A nanobody against ribosomal protein uL24

The nanobody covers a surface of strands and adjoining loops on large ribosomal subunit protein uL24 from Baumannia cicadellinicola subsp. Homalodisca coagulata. Aliphatic side chains and a tyrosine lie along the strands, with polar and charged residues around them. Every structure described here is modelled, and each effect on binding comes from a computed score rather than a measurement.

Target sequence: MATKIRCTDEVIVLTGKYKGKRGIVIAIYSLGKAIVSGINIVKKHQKPVPALNKTGGIIEKESVIHISNLTIFNTKMNQADRVSFKTINGKKVRVFKSNGQTIN

Starting nanobody: QVQLVESGGGMVQPGGSLRLSCAASGFTEDVLSLSWVRRAPGKGPEWVSVIAYDDGSTSYADSVEGRFTISRDNAKNTLYLQMNSLKPEDTALYYCARFVYRGGDYRDYWGQGTQVTVSS

The two are predicted to dock like this:
């Protein structure tokens, strides 16, 4: 099944605290979850690992966001966009709906 | 026991280059993507680069694009960051991150970081 949003895509947040912020998809999980750079930053307690000189403490990192809160960002058009598909040489590829350019 | 160990940091003059490595060991989960993240003094984490495991697609923060190159060597289970044209603002602790899954479980693992200092 072809997926609309993939790892390395630039996306923009549609709702919530980070609405209007852009980021890069770092990971895509099943069940419609993603990690996006700079989005949903949370604090997490990191356990010390003395053998590796890890002192532990509280770190900040991205937490998951549901893909339904994201859309592709078309950098050339400088706007939010939609993913569409076309077939090139028998292979289904993603394109930006607004200008038909290939996404990665 | 799973481990991510970064290396290759050090002190370098502006305009110099460094190559960071991140060796992974003990992992059995399928890899989704690999990333470099940095933390400058007094600042929060800044994503630097990501490489998708399946197709090798990459992306970079605007501040490093054209200067840094992420790559991987799957046979050695090692992630790299080639950093060229280094600037003082690149000074930070650089972490690698490994995003994985197995049987529906999604996890992220982080190394302890390697220090990069760019100063004259």

Numbering runs sequentially along each chain and follows no antibody scheme. At the outset, CDR1 and CDR3 meet the target between I26 and S30, CDR2 lies against target C7, T8 and I26, and the framework extends the footprint to target I24, L52 and K61. Each trial alters the template, the best design so far, which is initially the starting nanobody. All substitutions are in the binder.

1. S33→V replaces a CDR1 serine that hydrogen-bonds to the backbone of target I26. The modelled interface deteriorates sharply, and the template is kept. No reliable pose emerges. Valine has no hydroxyl and branches close to the backbone, so either a lost bond or crowding could be responsible.

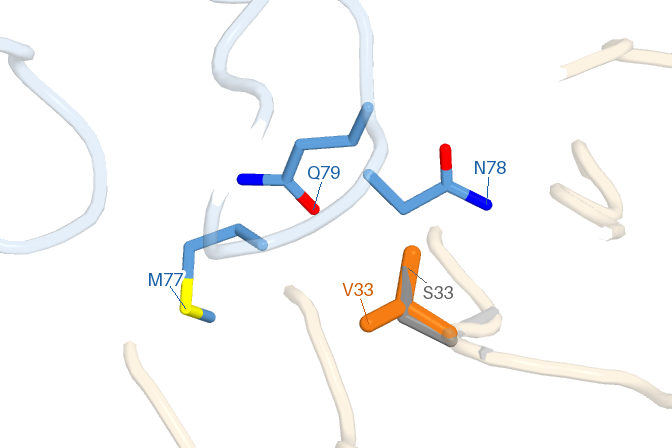
S33→V near target M77, N78 and Q79, with the old binder laid onto the new pose, the old side chain gray, the new one orange and target residues blue. In every panel, a dashed line is a polar contact in that particular model; the text follows the consensus of the predictions, so the two can differ.

2. D30→E and V31→I in CDR1 accompany Y101→E in CDR3, all at positions without steady target contact. The variant is far superior by the score and becomes the template. E101 lies against target Y29 and S30, hydrogen-bonding to the backbone and side chain of S30, while binder W110 leaves target K61. A carboxylate accepts such bonds well and may explain the gain, but the three substitutions are not separated here.

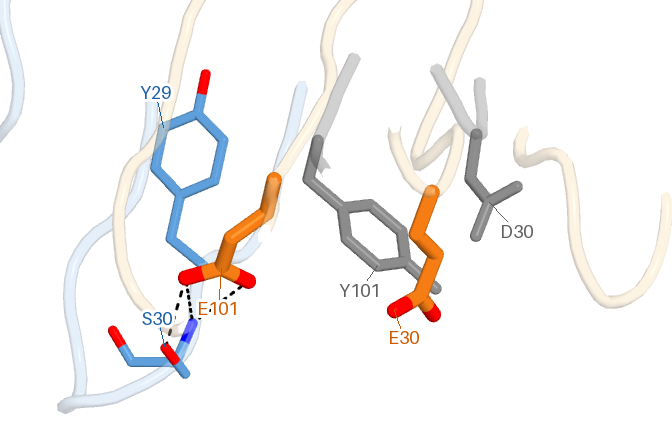
Y101→E and D30→E, with target Y29 and S30.

3. R107→N changes a CDR3 arginine that only grazes target Y29. The design is predicted to bind more tightly, and N107 is carried forward. Asparagine makes the same marginal contact, so the contacts do not explain the improvement.

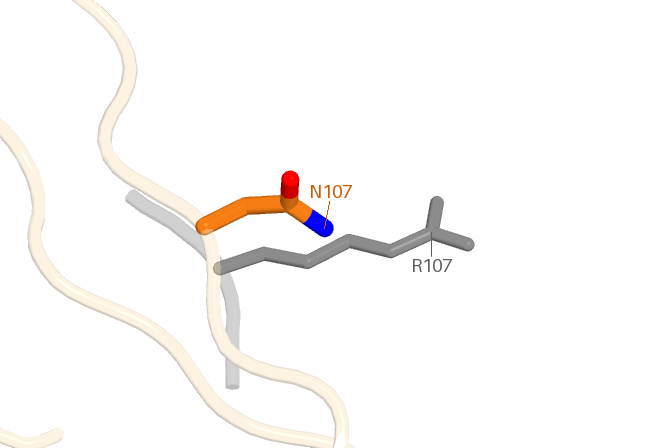
R107→N, with no target residue close enough to be drawn.

4. F99→H alters a CDR3 ring that rests on target I26, A27 and I35. The result is inferior by the score, and the template stands. Histidine keeps I26 and A27 but loses I35. Elsewhere, contacts with target L52 rearrange and binder D108 stops packing against target K61. A smaller, more polar ring may cover the hydrophobic patch less well, at least in this template.

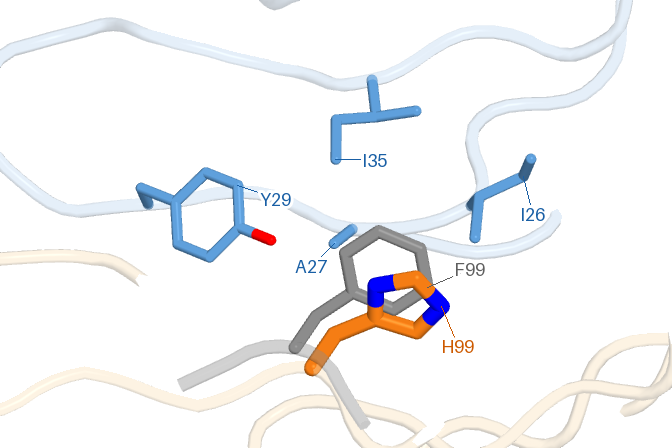
F99→H, with target I26, A27, Y29 and I35.

5. L34→D in CDR1 and Y53→W in CDR2 are combined with F99→H. Of the old residues, only F99 touches the target steadily, at I26, A27 and I35. Predicted binding is essentially unchanged, and nothing is adopted. H99 meets target I26, A27 and Y29, while binder W47 and Y106 gain hydrogen bonds to target E62 and K33, respectively. The added pair appears to offset the cost of histidine indirectly, since neither makes a lasting contact.

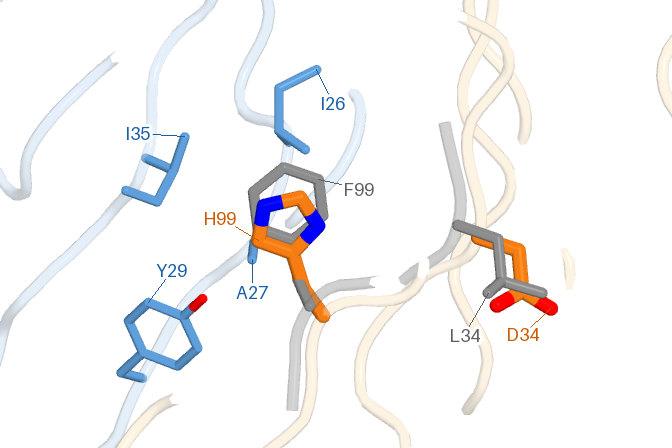
F99→H and L34→D, with target I26, A27, Y29 and I35.

6. L32→W and F99→Y enlarge the CDR1 leucine on target Y29 and the ring on target I26, A27 and I35. By the model, this variant is much less likely to bind, and it is discarded. Its placement on the target is uncertain. Added bulk at two occupied sites may cause crowding, though neither substitution can be blamed alone.

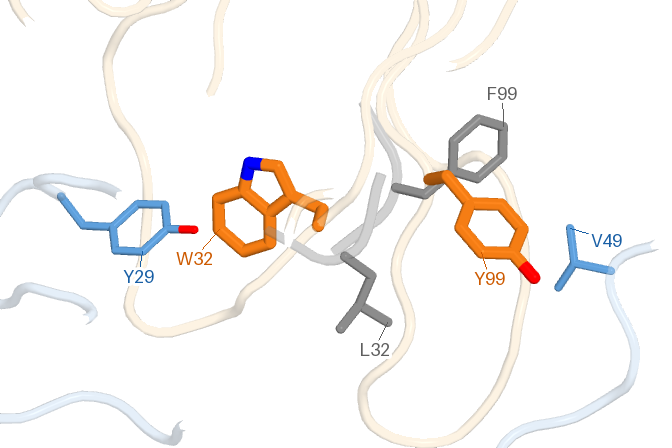
F99→Y and L32→W, with target Y29 and V49 and the old binder laid onto the new pose.

7. S33→I, S59→T and F99→L reach all three CDRs. S33 bonds to the backbone of target I26, S59 touches target T8, and F99 covers the hydrophobic patch. Much weaker binding is predicted, so the template remains. The model settles on no dependable pose. Isoleucine is β-branched like the valine of trial 1, which makes position 33 a suspect without clearing the others.

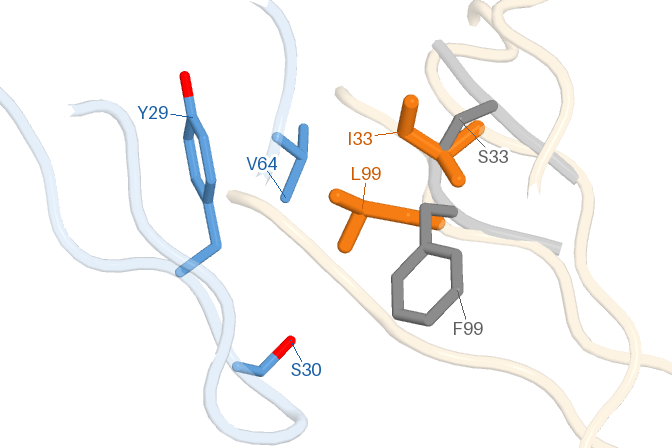
F99→L and S33→I, with target Y29, S30 and V64 and the old binder laid onto the new pose.

8. G103→D adds a charge at a CDR3 position with no persistent target contact. The score hardly moves, and glycine stays. The aspartate also finds no partner, which probably explains the tolerance. Changes elsewhere seem to balance: binder R39 gains a salt bridge to target E60, for example, while binder S57 leaves target T8.

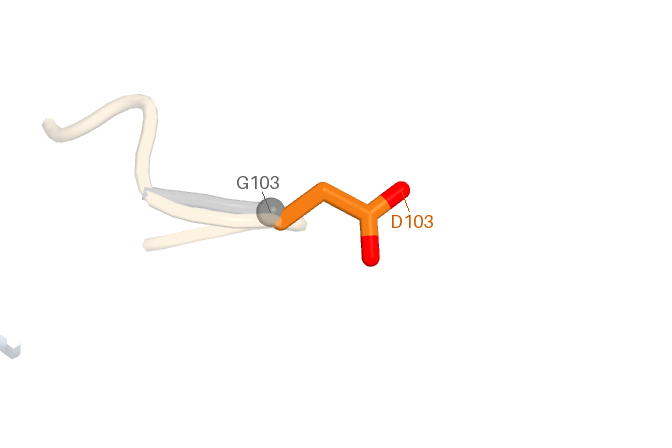
G103→D, with no target residue close enough to be drawn.

9. N107→F puts an aromatic ring in place of the asparagine that brushes target Y29. The variant is far inferior by the score, and N107 is retained. No trustworthy pose is available to explain this. Since asparagine outperforms both arginine and phenylalanine, a small polar residue may better suit the conformation of CDR3.

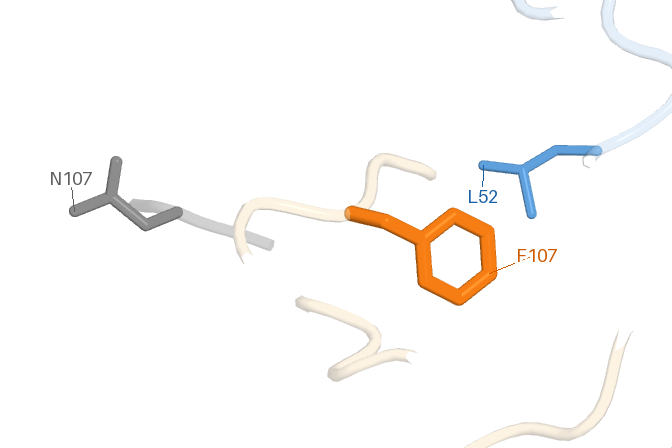
N107→F, with target L52 and the old binder laid onto the new pose.

10. L34→D and F99→H change a leucine with no steady target contact and the ring on target I26, A27 and I35. The modelled interface improves slightly, and both enter the template. The pose shifts, leaving H99 on I26 alone. Binder L32 gains target A27, and binder W47 trades target I24 for packing and a hydrogen bond with E62. Comparison with trial 4 credits D34 in the presence of H99; it has no stable target partner, so it may act by reseating the binder. Comparison with trial 5 suggests that W53 carries a small cost.

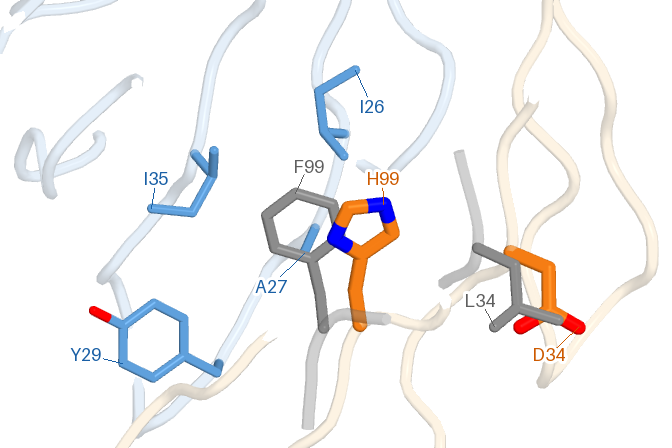
F99→H and L34→D, with target I26, A27, Y29 and I35.

11. E101→S and G104→L both lie in CDR3. E101 rests on target Y29 and bonds to the S30 backbone, whereas G104 only skims target Y29, S30 and K33. The design is predicted to bind more weakly and is set aside. S101 makes no steady contact, L104 reaches target L31, and the shifted pose gives up the new contacts of binder L32 and W47. Serine may be too short to hold the loop, or leucine may displace it.

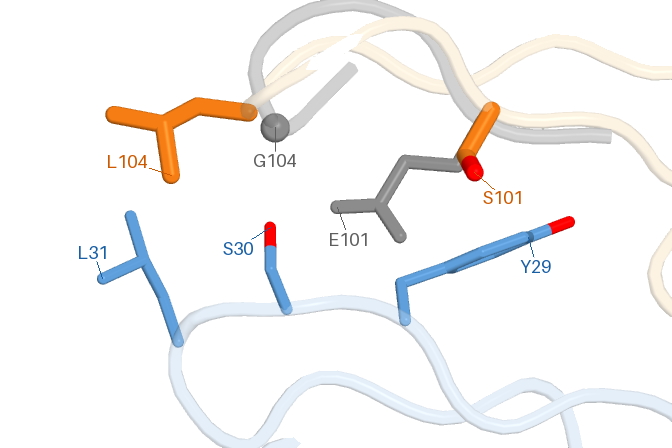
G104→L and E101→S, with target Y29, S30 and L31.

12. S33→V is applied to the current template, where serine still bonds to the backbone of target I26. Binding becomes far less likely by the model, and serine is kept. This time a pose is obtained, with valine against target C7, I26 and A27. The hydrogen bond is gone and binder H99 loses I26, so the added nonpolar contact apparently cannot replace the fit of serine.

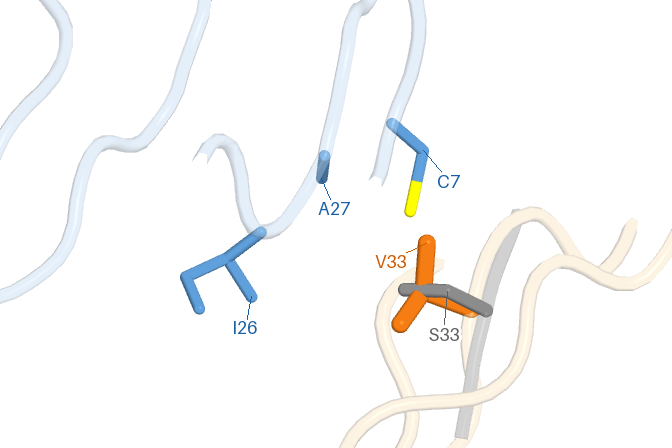
S33→V, with target C7, I26 and A27.

13. S59→N and E101→R replace the serine on target T8 and the glutamate on target Y29 and S30. The variant is about level with the template by the score and is not adopted. N59 bonds to the T8 backbone and also touches target I24, while R101 lies on Y29 and bonds to its backbone. Unless opposing effects cancel, charge at position 101 seems to matter less than reach and hydrogen bonding.

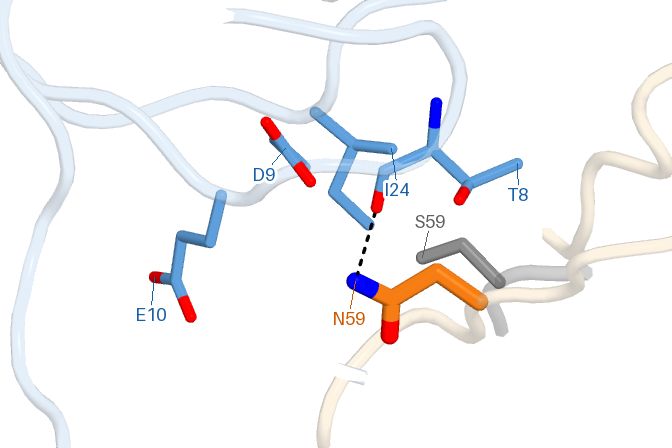
S59→N, with target T8, D9, E10 and I24.

14. S33→T and E101→Y change the residues bonded to the backbones of target I26 and S30, respectively; E101 also touches target Y29. The modelled interface deteriorates greatly, and the template is unchanged. T33 keeps the I26 bond and contacts target C7, and Y101 bonds to S30. However, the pose shifts, and binder A52, L32 and Y106 lose target C7, A27 and I35, respectively. The extra methyl of threonine may act as a wedge, though this trial alone cannot show it.

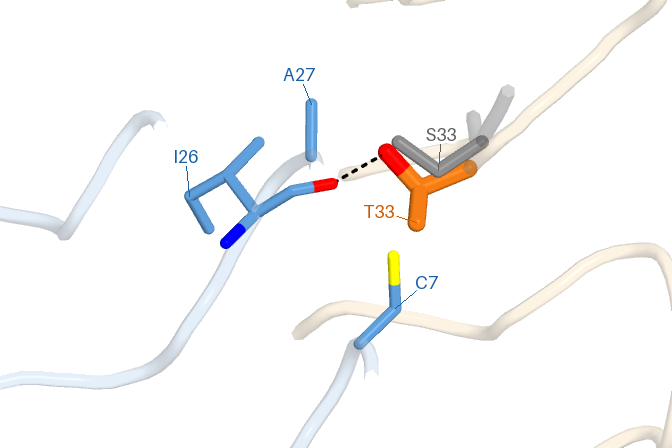
S33→T, with target C7, I26 and A27.

15. E101→Y alone replaces the glutamate on target Y29 and S30. Predicted binding stays about the same, and the template keeps E101. Tyrosine packs against Y29 and hydrogen-bonds to S30, apparently doing similar work. This points to T33 as the cause of the loss in trial 14, and cautions against crediting E101 alone for the gain in trial 2.

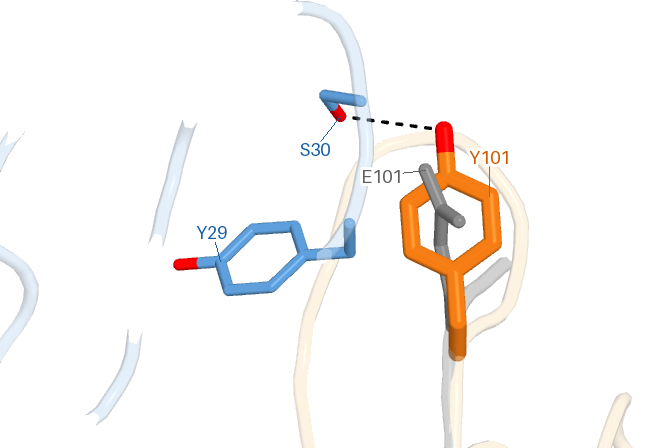
E101→Y, with target Y29 and S30.

The best design overall is that of trial 10, carrying D30→E, V31→I, L34→D, F99→H, Y101→E and R107→N. It is far superior to the starting nanobody by the score, and its interface is modelled with confidence.

Final nanobody: QVQLVESGGGMVQPGGSLRLSCAASGFTEEILSDSWVRRAPGKGPEWVSVIAYDDGSTSYADSVEGRFTISRDNAKNTLYLQMNSLKPEDTALYYCARHVERGGDYNDYWGQGTQVTVSS

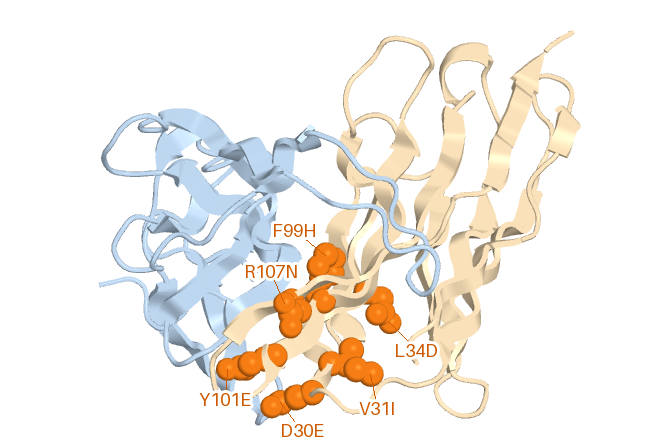
The whole final complex, with the target pale blue, the binder pale orange and side chains that differ from the start as orange spheres.

The predictions favor a binder that fits closely along target I26 to S30. The clearest preference is for serine at binder position 33, small and bonded to the I26 backbone. Around it, binder L32, W47, V50 and Y106 supply aliphatic and aromatic cover for target I26, A27, Y29 and I35. Small CDR2 residues meet target C7 and T8, and binder D108 pairs with target K61, although most of these supporting positions are untested. Position 99 suits phenylalanine, or histidine when D34 accompanies it. Position 101 accepts a long hydrogen-bonding side chain that reaches target Y29 and S30, and position 107 does best with asparagine. The predictions argue against β-branched residues at 33, even one that keeps the hydrogen bond, against phenylalanine at 107, and against pairing W32 with Y99 or S101 with L104.